How does an antibody grip a surface where acidic and basic side chains lie scattered among hydrophobic ones? Every charge it covers gives up water and needs a partner in return. That is the problem at this site on small ribosomal subunit protein bS6 from Francisella tularensis subsp. tularensis.

The target: MKHYEVVLMIHPDQSDQLDAMLGKYRGIIEEKGGKIHRFEDWGRRQLAYPIEKLHKAHYVLFNIECPTESLEKLQESLRYNDAILRRLVIATKEAITEPSVMMESNEKEVI

The starting antibody Fv: VH: EVTLKESGPALVKPTQTLTLTCTFSGFSLSAWDVKVGWIRQPPGKALEWLANIMFYDNKYYNPSLKNRLTISKDTSKNQVVLTMTNMDPVDTATYYCARVESSAFDVWGQGTMVTVSS VL: DIQMTQSPSSLSASVGDRVTITCLASEDIYITLAWYQQKPGKAPKLLIYAAKKLQSGVPSRFSGSGSGTDYTLTISSLQPEDFATYYCQQGDWRTKTFGGGTKVEIK

A model of the two together, with the target as the first chain:
């Protein structure tokens, strides 16, 4: 079991597929005893530069603990999903459960 | 066959705290996956979204009401609870809970009327 | 906050009429738009999600269209059971906003 942080940049028009997509990735993470310690939906955010003529992407964050084989399967599934514009996977030392700074606005404000 | 049912008091006095419970059934998946929202409707008026509870306890509130609202879930009881503080006669409404799917509310409870009056 | 402007607020129509209801969002909502039907004393019923996708069990005379900020619900041939109030709803990840509603009445 190793710890990872995964950030996905998802095509902004995929609202009706998002729940199914996330369910699939959760299944891959959990089928061999993995766990999701934190999940955050950051919504549509402005890109620093356009990707495929898009100026925004839908961002989600996972902090996971899983076997290496589960991570490999997850990355394979992400690679072949055209709705995933970019993905970032970073090894981490420990479970991360506290809300990120991106979720601080949920307390008081609207964008 | 998923069903949701709201329960709580029919009458609340001004300044009191309202607690509403949404009980869901016909659902065999882990309650960790349940996504539920609360919506209210004053008599003769439009629908107003209050709060959602989503994957991994991610919570979202109507910004105009967020200081008065708390949403939580109790997966052992298949329940979602909404608490609204400092009730006022203008909060008189039918309160609905509904399942969230694909950014929409696809299954609704029947609603519970809450009257705020002296 | 994303504001939803629904129009008209009411309309009168006859059975067989084509009915069109519009919703304008204050910013691009990326087709995260739903339409609901509500009859007096009943909970709302989902008709359309993702701007144009028909919910299971909803008659094909209901259709949705639009993108960006402009969205439309169309009832191609109004039936007696379609006299109701209709709401749009934007489905942003953080907040949800309903339109003000459109009451469809018998002429």
């Amino acid at each position: 079991m190793k710890h990872y942080e995964v950030v996905l940049m998802i095509h902004p028009d995929q609202s009706d597929q998002l729940d199914a997509m996330l369910g699939k990735y959760r299944g891959i993470i959990e089928e061999k005893g993995g766990k999701i310690h934190r999940f955050e939906d950051w919504g549509r955010r402005q890109l620093a530069y356009p990707i495929e003529k898009l100026h925004k992407a839908h961002y989600v964050l996972f902090n996971i603990e899983c076997p290496t084989e589960s991570l490999e399967k997850l990355q394979e599934s992400l690679r072949y999903n055209d709705a995933i514009l970019r993905r970032l996977v970073i090894a981490t030392k420990e479970a991360i459960t506290e809300p990120s700074v991106m979720m601080e606005s949920n307390e008081k404000e609207v964008i | 066959e998923v069903t949701l049912k709201e329960s709580g008091p029919a009458l609340v006095k001004p300044t009191q705290t309202l607690t509403l419970t949404c009980t869901f059934s016909g659902f065999s998946l882990s309650a960790w996956d349940v996504k539920v929202g609360w919506i209210r409707q004053p008599p003769g008026k439009a629908l107003e979204w209050l709060a959602n509870i989503m994957f991994y306890d991610n919570k979202y509130y109507n910004p105009s009401l967020k200081n008065r609202l708390t949403i939580s879930k109790d997966t052992s009881k298949n329940q979602v609870v909404l608490t609204m503080t400092n009730m006022d006669p203008v909060d008189t409404a039918t309160y609905y809970c509904a399942r969230v799917e694909s950014s929409a509310f696809d299954v609704w409870g029947q609603g519970t009327m809450v009257t705020v009056s002296s | 906050d994303i504001q939803m402007t629904q129009s008209p607020s009411s309309l009168s129509a006859s059975v067989g009429d084509r009915v069109t209801i519009t919703c304008l969002a204050s910013e691009d909502i990326y087709i995260t738009l739903a339409w609901y039907q509500q009859k007096p004393g009943k909970a709302p019923k989902l008709l359309i999600y993702a701007a144009k996708k028909l919910q299971s069990g909803v008659p094909s005379r209901f259709s949705g269209s639009g993108s960006g900020t402009d969205y439309t619900l169309t009832i191609s041939s109004l039936q007696p059971e379609d006299f109701a109030t209709y709401y749009c709803q934007q489905g942003d990840w953080r907040t949800k906003t309903f339109g003000g509603g459109t009451k469809v009445e018998i002429k």

All structures and binding outcomes here are computer predictions, not measurements. Numbering runs sequentially along each chain. Binder residues are marked VH or VL, and unmarked residues belong to the target. Each round alters the template, meaning the best design so far.

## Round 1

Is VL Tyr30Arg likely to harm binding? Yes, the predicted harm is large. In CDR-L1, the tyrosine rests against Pro12, Arg44 and Lys56, whereas the arginine variant cannot be placed reliably. Putting a positive charge beside these basic residues probably adds repulsion to the loss of the ring.

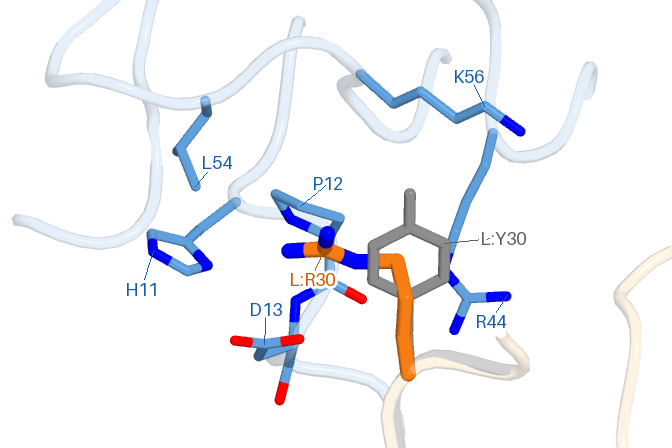
VL Tyr30Arg is overlaid on the template's pose near Pro12, Arg44 and Lys56, with the old side chain gray, the new one orange and target residues blue. Dashes in these pictures mark polar contacts in a single prediction; the description keeps to bonds found in a majority of the models.

## Round 2

Up, down or flat: where does binding go after VL Asp92Gln? Far down, by prediction. This CDR-L3 aspartate only grazes Arg44, and the variant's pose is uncertain. So slight a contact hardly explains the drop, though the negative charge may suit the basic surroundings.

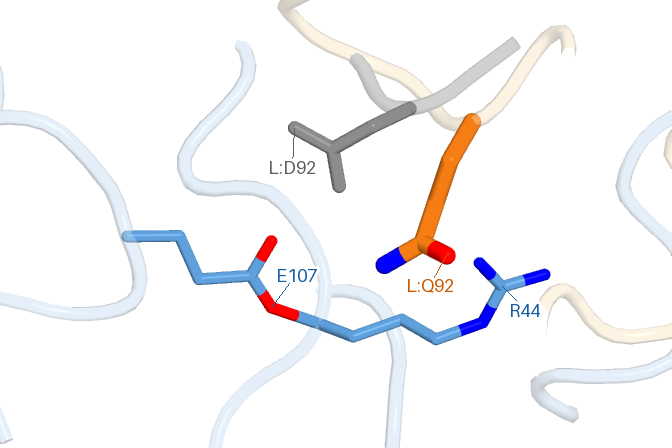
VL Asp92Gln is shown with Arg44 and Glu107.

## Round 3

Does VH Lys35Tyr give the target a stronger partner than the template? No, a much weaker one is predicted. The CDR-H1 lysine forms a salt bridge with Asp19, and with tyrosine no dependable complex emerges. A bulky, neutral ring presumably cannot replace that pairing.

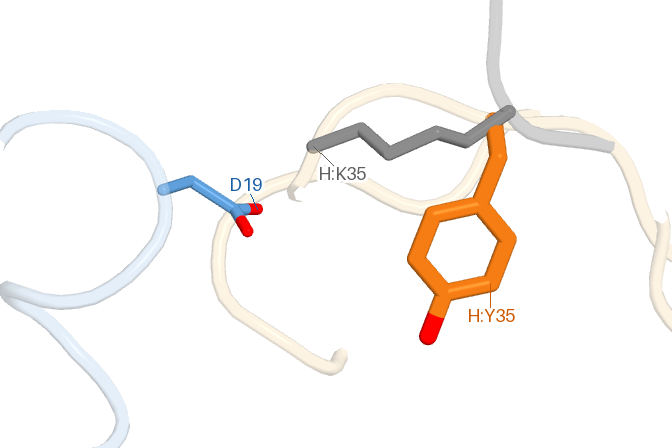
VH Lys35Tyr is overlaid on the template's pose beside Asp19.

## Round 4

Is VL Tyr30Trp likely to hurt? Yes, predicted binding falls, though less than with arginine. The pose is again doubtful. Tryptophan may preserve some of the packing on Pro12, Arg44 and Lys56, yet fit less well than the smaller tyrosine.

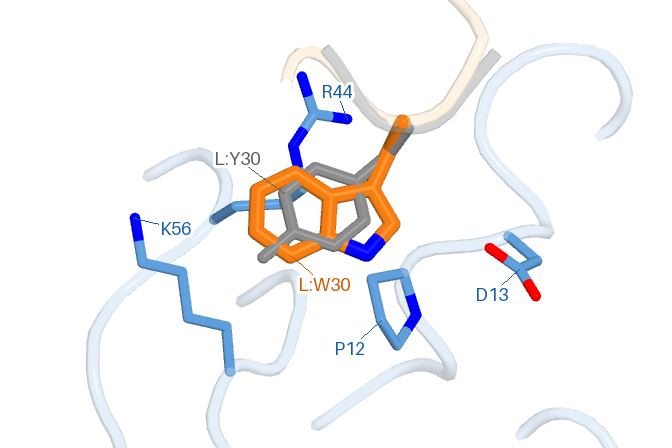
VL Tyr30Trp is shown with Pro12, Asp13, Arg44 and Lys56.

## Round 5

Does binding rise, fall or hold after VH Tyr56Gln? It is predicted to fall sharply. This CDR-H2 tyrosine hydrogen-bonds to Arg26 and Glu30 and lies against Arg26, Ile36 and Phe39. Glutamine yields no trustworthy pose, perhaps because a polar amide is a poor cover for hydrophobic side chains.

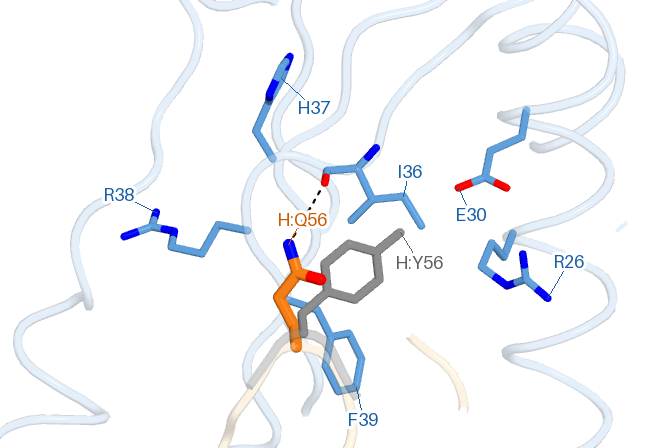
VH Tyr56Gln is shown with Arg26, Glu30, Ile36 and Phe39.

## Round 6

Would VH Tyr56Ser make a stronger partner? No, a far weaker one in the model, with its placement unresolved. Serine keeps a hydroxyl but is probably too short to reach the tyrosine's polar partners or cover Ile36 and Phe39.

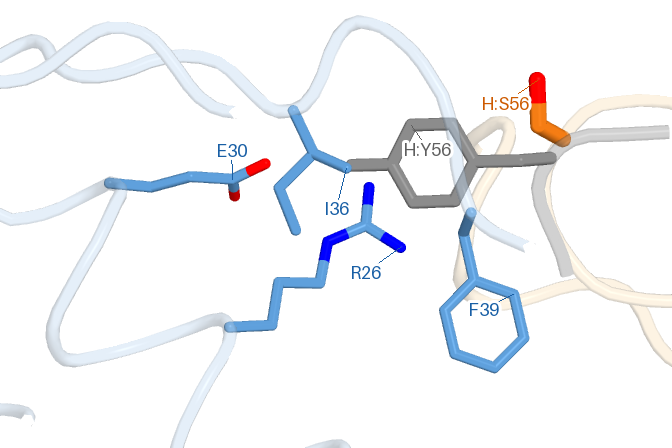
VH Tyr56Ser is overlaid on the template's pose near Arg26, Glu30, Ile36 and Phe39.

## Round 7

Is VH Tyr56Met likely to be harmful? No, it is predicted to be about neutral. Methionine gives up the hydrogen bonds to Arg26 and Glu30 but still covers Ile36 and Phe39, while VH Lys35 gains packing against Asp19. Set beside glutamine and serine, this suggests that hydrophobic bulk matters most here. The template keeps tyrosine.

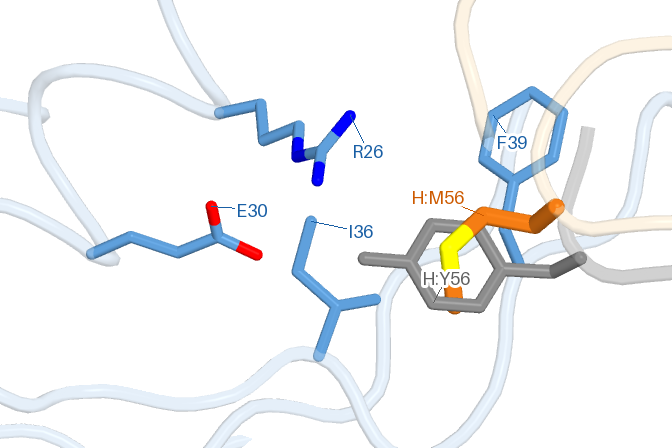
VH Tyr56Met is shown with Arg26, Glu30, Ile36 and Phe39.

## Round 8

Up, down or flat after VH Ser102Thr? Predicted binding is flat. The backbone of this CDR-H3 residue hydrogen-bonds to Asp19 with either side chain, which may explain the tolerance. Threonine adds contact with Asp16, while VH Tyr56 loses its bond to Arg26. The starting design remains the template.

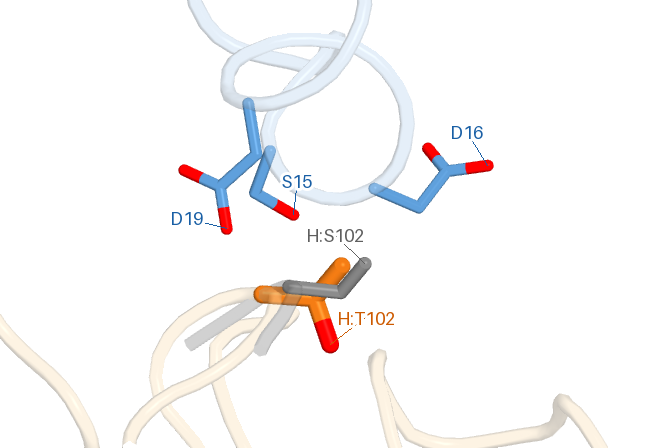
VH Ser102Thr is shown with Ser15, Asp16 and Asp19.

## Round 9

Does VL Thr32Gln offer the target a stronger partner? Yes, by prediction it does. The CDR-L1 threonine scarcely reaches Ser15 and Arg44. Glutamine settles against Ser15 and Asp16, hydrogen-bonding to the Asp16 side chain and the backbone of Asp13 and Asp16. Its extra length probably brings the amide within range.

Elsewhere, VH Trp32 meets Leu22, VH Lys66 meets Glu109 and VH Ser102 meets Asp16, while VH Tyr56 loses its bond to Arg26. The change enters the template.

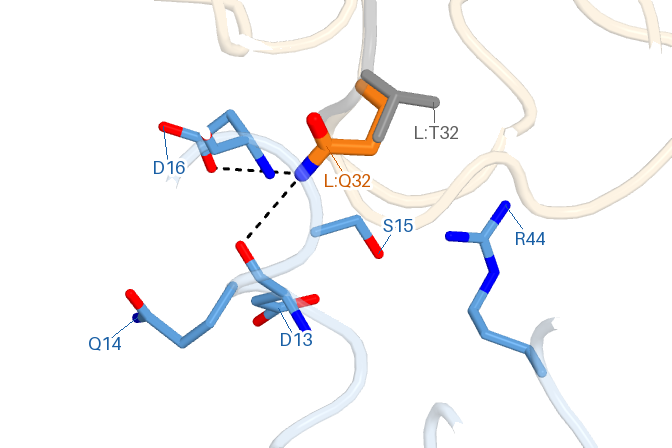
VL Thr32Gln is shown with Asp13, Ser15, Asp16 and Arg44.

## Round 10

Is VH Lys35Gly likely to damage binding? Yes, severely, according to the model, which finds no convincing pose. In this template the lysine only brushes Asp19, so direct contact does not explain the loss. Since tyrosine also fares badly, a positive charge near Asp19 may be what counts, and glycine could loosen the loop too.

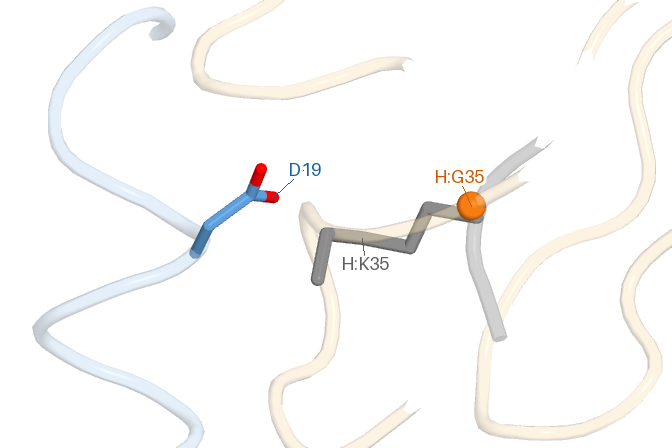
VH Lys35Gly is overlaid on the template's pose beside Asp19.

## Round 11

Which way does binding move after VH Ser103Leu? Up, in the prediction. Serine at this CDR-H3 position hardly meets Ser15 and Asp16, whereas leucine packs against both, plausibly filling spare room. VL Glu27 also gains a salt bridge to Lys56, VL Asp92 leans on Arg44, and VL Gln32 trades its bond to the Asp16 backbone for one to the Pro12 backbone. Leucine is carried forward.

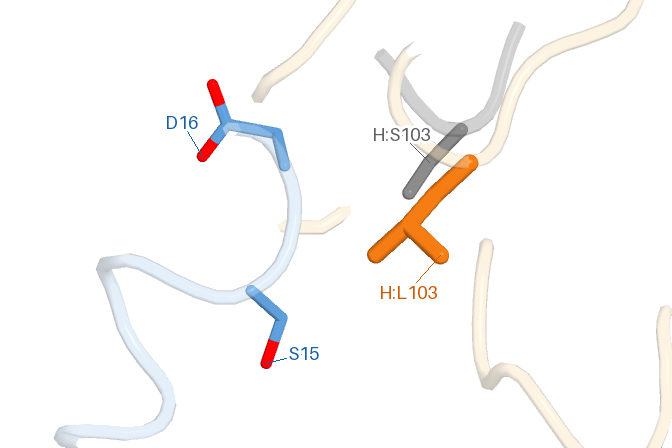
VH Ser103Leu is shown with Ser15 and Asp16.

## Round 12

Does the target get a stronger partner from VH Trp32Asn? No, a much weaker one is expected. The CDR-H1 tryptophan now lies against Arg26, and the asparagine variant has no reliable placement. A broad aromatic face suits arginine, and a small amide probably cannot stand in for it.

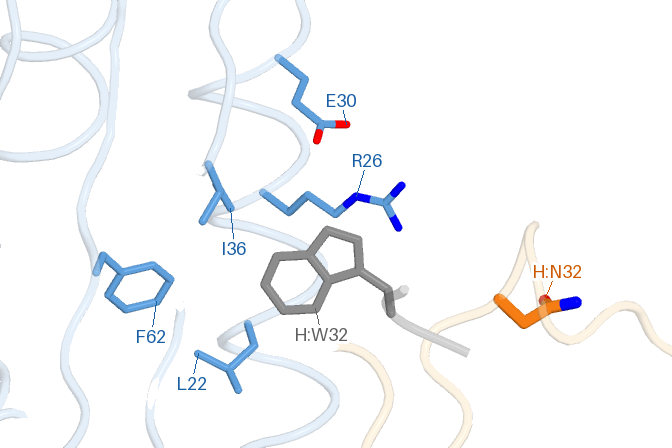
VH Trp32Asn is overlaid on the template's pose near Leu22, Arg26 and Glu30.

## Round 13

Should we expect VH Tyr61Arg to harm binding? No, the computed effect is about neutral. The CDR-H2 tyrosine skims Asn106, while arginine lies against Glu107 and forms a salt bridge with it. VL Trp93 gains a hydrogen bond to Asp41, but those from the VH Leu69 backbone to Lys108 and from VL Arg94 to Ser105 disappear. Gains and losses may cancel, and tyrosine stays.

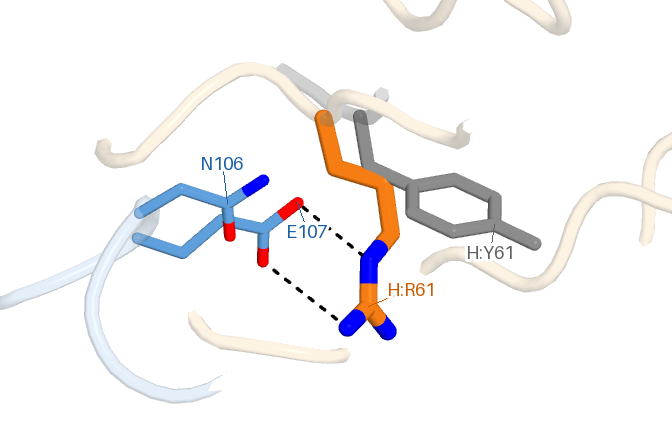
VH Tyr61Arg is shown with Asn106 and Glu107.

## Round 14

Up, down or flat with VH Ser102Lys? Flat, as modelled. Serine contacts Asp16 and makes backbone-mediated bonds with Asp16 and Asp19, whereas lysine only skirts them. Again VL Trp93 bonds to Asp41 and VL Arg94 loses its bond to Ser105. Attraction to the nearby acids might offset the lost contacts, or the position may simply be permissive. Serine stays.

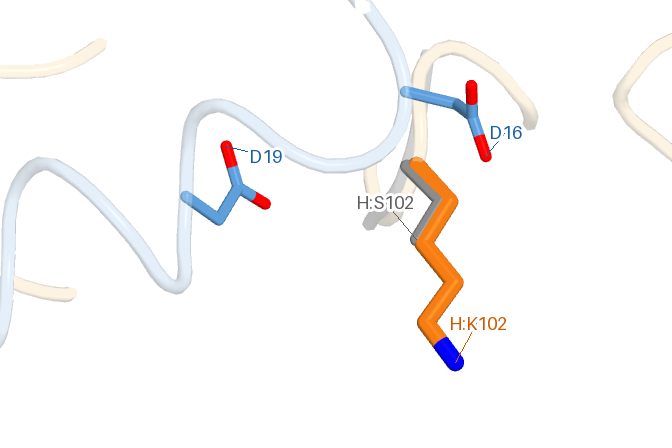
VH Ser102Lys is shown with Asp16 and Asp19.

## Round 15

Does VL Trp93Ser make a stronger partner than the template? Yes, a stronger one is predicted. The CDR-L3 tryptophan presses against Leu18, Asp41 and His58, while serine hydrogen-bonds to Asp41 and His58. A small hydroxyl may suit these polar neighbours better and let the loop settle.

VL Asp92 also gains a bond to the Arg44 backbone, although VH Tyr60 loses its packing on Asn106 and VL Arg94 its bond to Ser105. The change is kept.

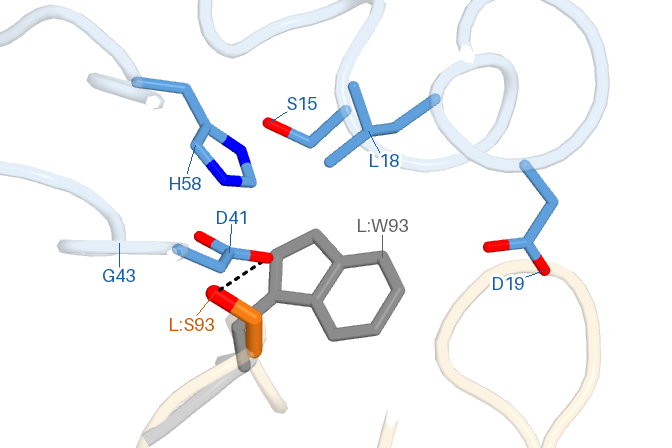
VL Trp93Ser is shown with Leu18, Asp41 and His58.

## What does this target want?

The best design combines VL Thr32Gln + VH Ser103Leu + VL Trp93Ser: VH: EVTLKESGPALVKPTQTLTLTCTFSGFSLSAWDVKVGWIRQPPGKALEWLANIMFYDNKYYNPSLKNRLTISKDTSKNQVVLTMTNMDPVDTATYYCARVESLAFDVWGQGTMVTVSS VL: DIQMTQSPSSLSASVGDRVTITCLASEDIYIQLAWYQQKPGKAPKLLIYAAKKLQSGVPSRFSGSGSGTDYTLTISSLQPEDFATYYCQQGDSRTKTFGGGTKVEIK

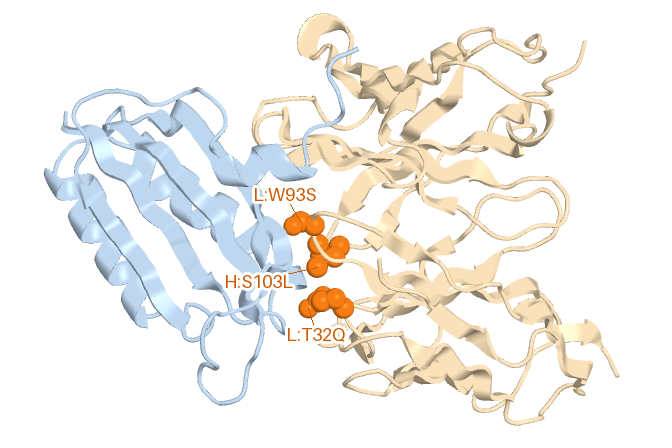
The whole final complex shows the target in pale blue, the binder in pale orange and the side chains from VL Thr32Gln + VH Ser103Leu + VL Trp93Ser as orange spheres.

This design is predicted to bind far better than the start, and its interface is modelled with confidence.

Along the acidic stretch from Asp13 to Asp19, the predictions favor a long hydrogen-bonding side chain at VL 32, leucine's bulk at VH 103 and lysine at VH 35. Over Ile36 and Phe39, they favor a sizeable, largely hydrophobic residue at VH 56, either tyrosine or methionine. Basic target residues pair with aromatic rings, VH Trp32 at Arg26 and VL Tyr30 at Arg44 and Lys56, with acidic VL Asp92 also beside Arg44. Near Asp41 and His58, a small polar residue is preferred to tryptophan at VL 93.

VH 61 and VH 102 tolerate the changes tried without benefiting. The predictions argue against arginine or tryptophan at VL 30, glutamine or serine at VH 56, shrinking VH Trp32, and removing the charge from VH Lys35 or VL Asp92.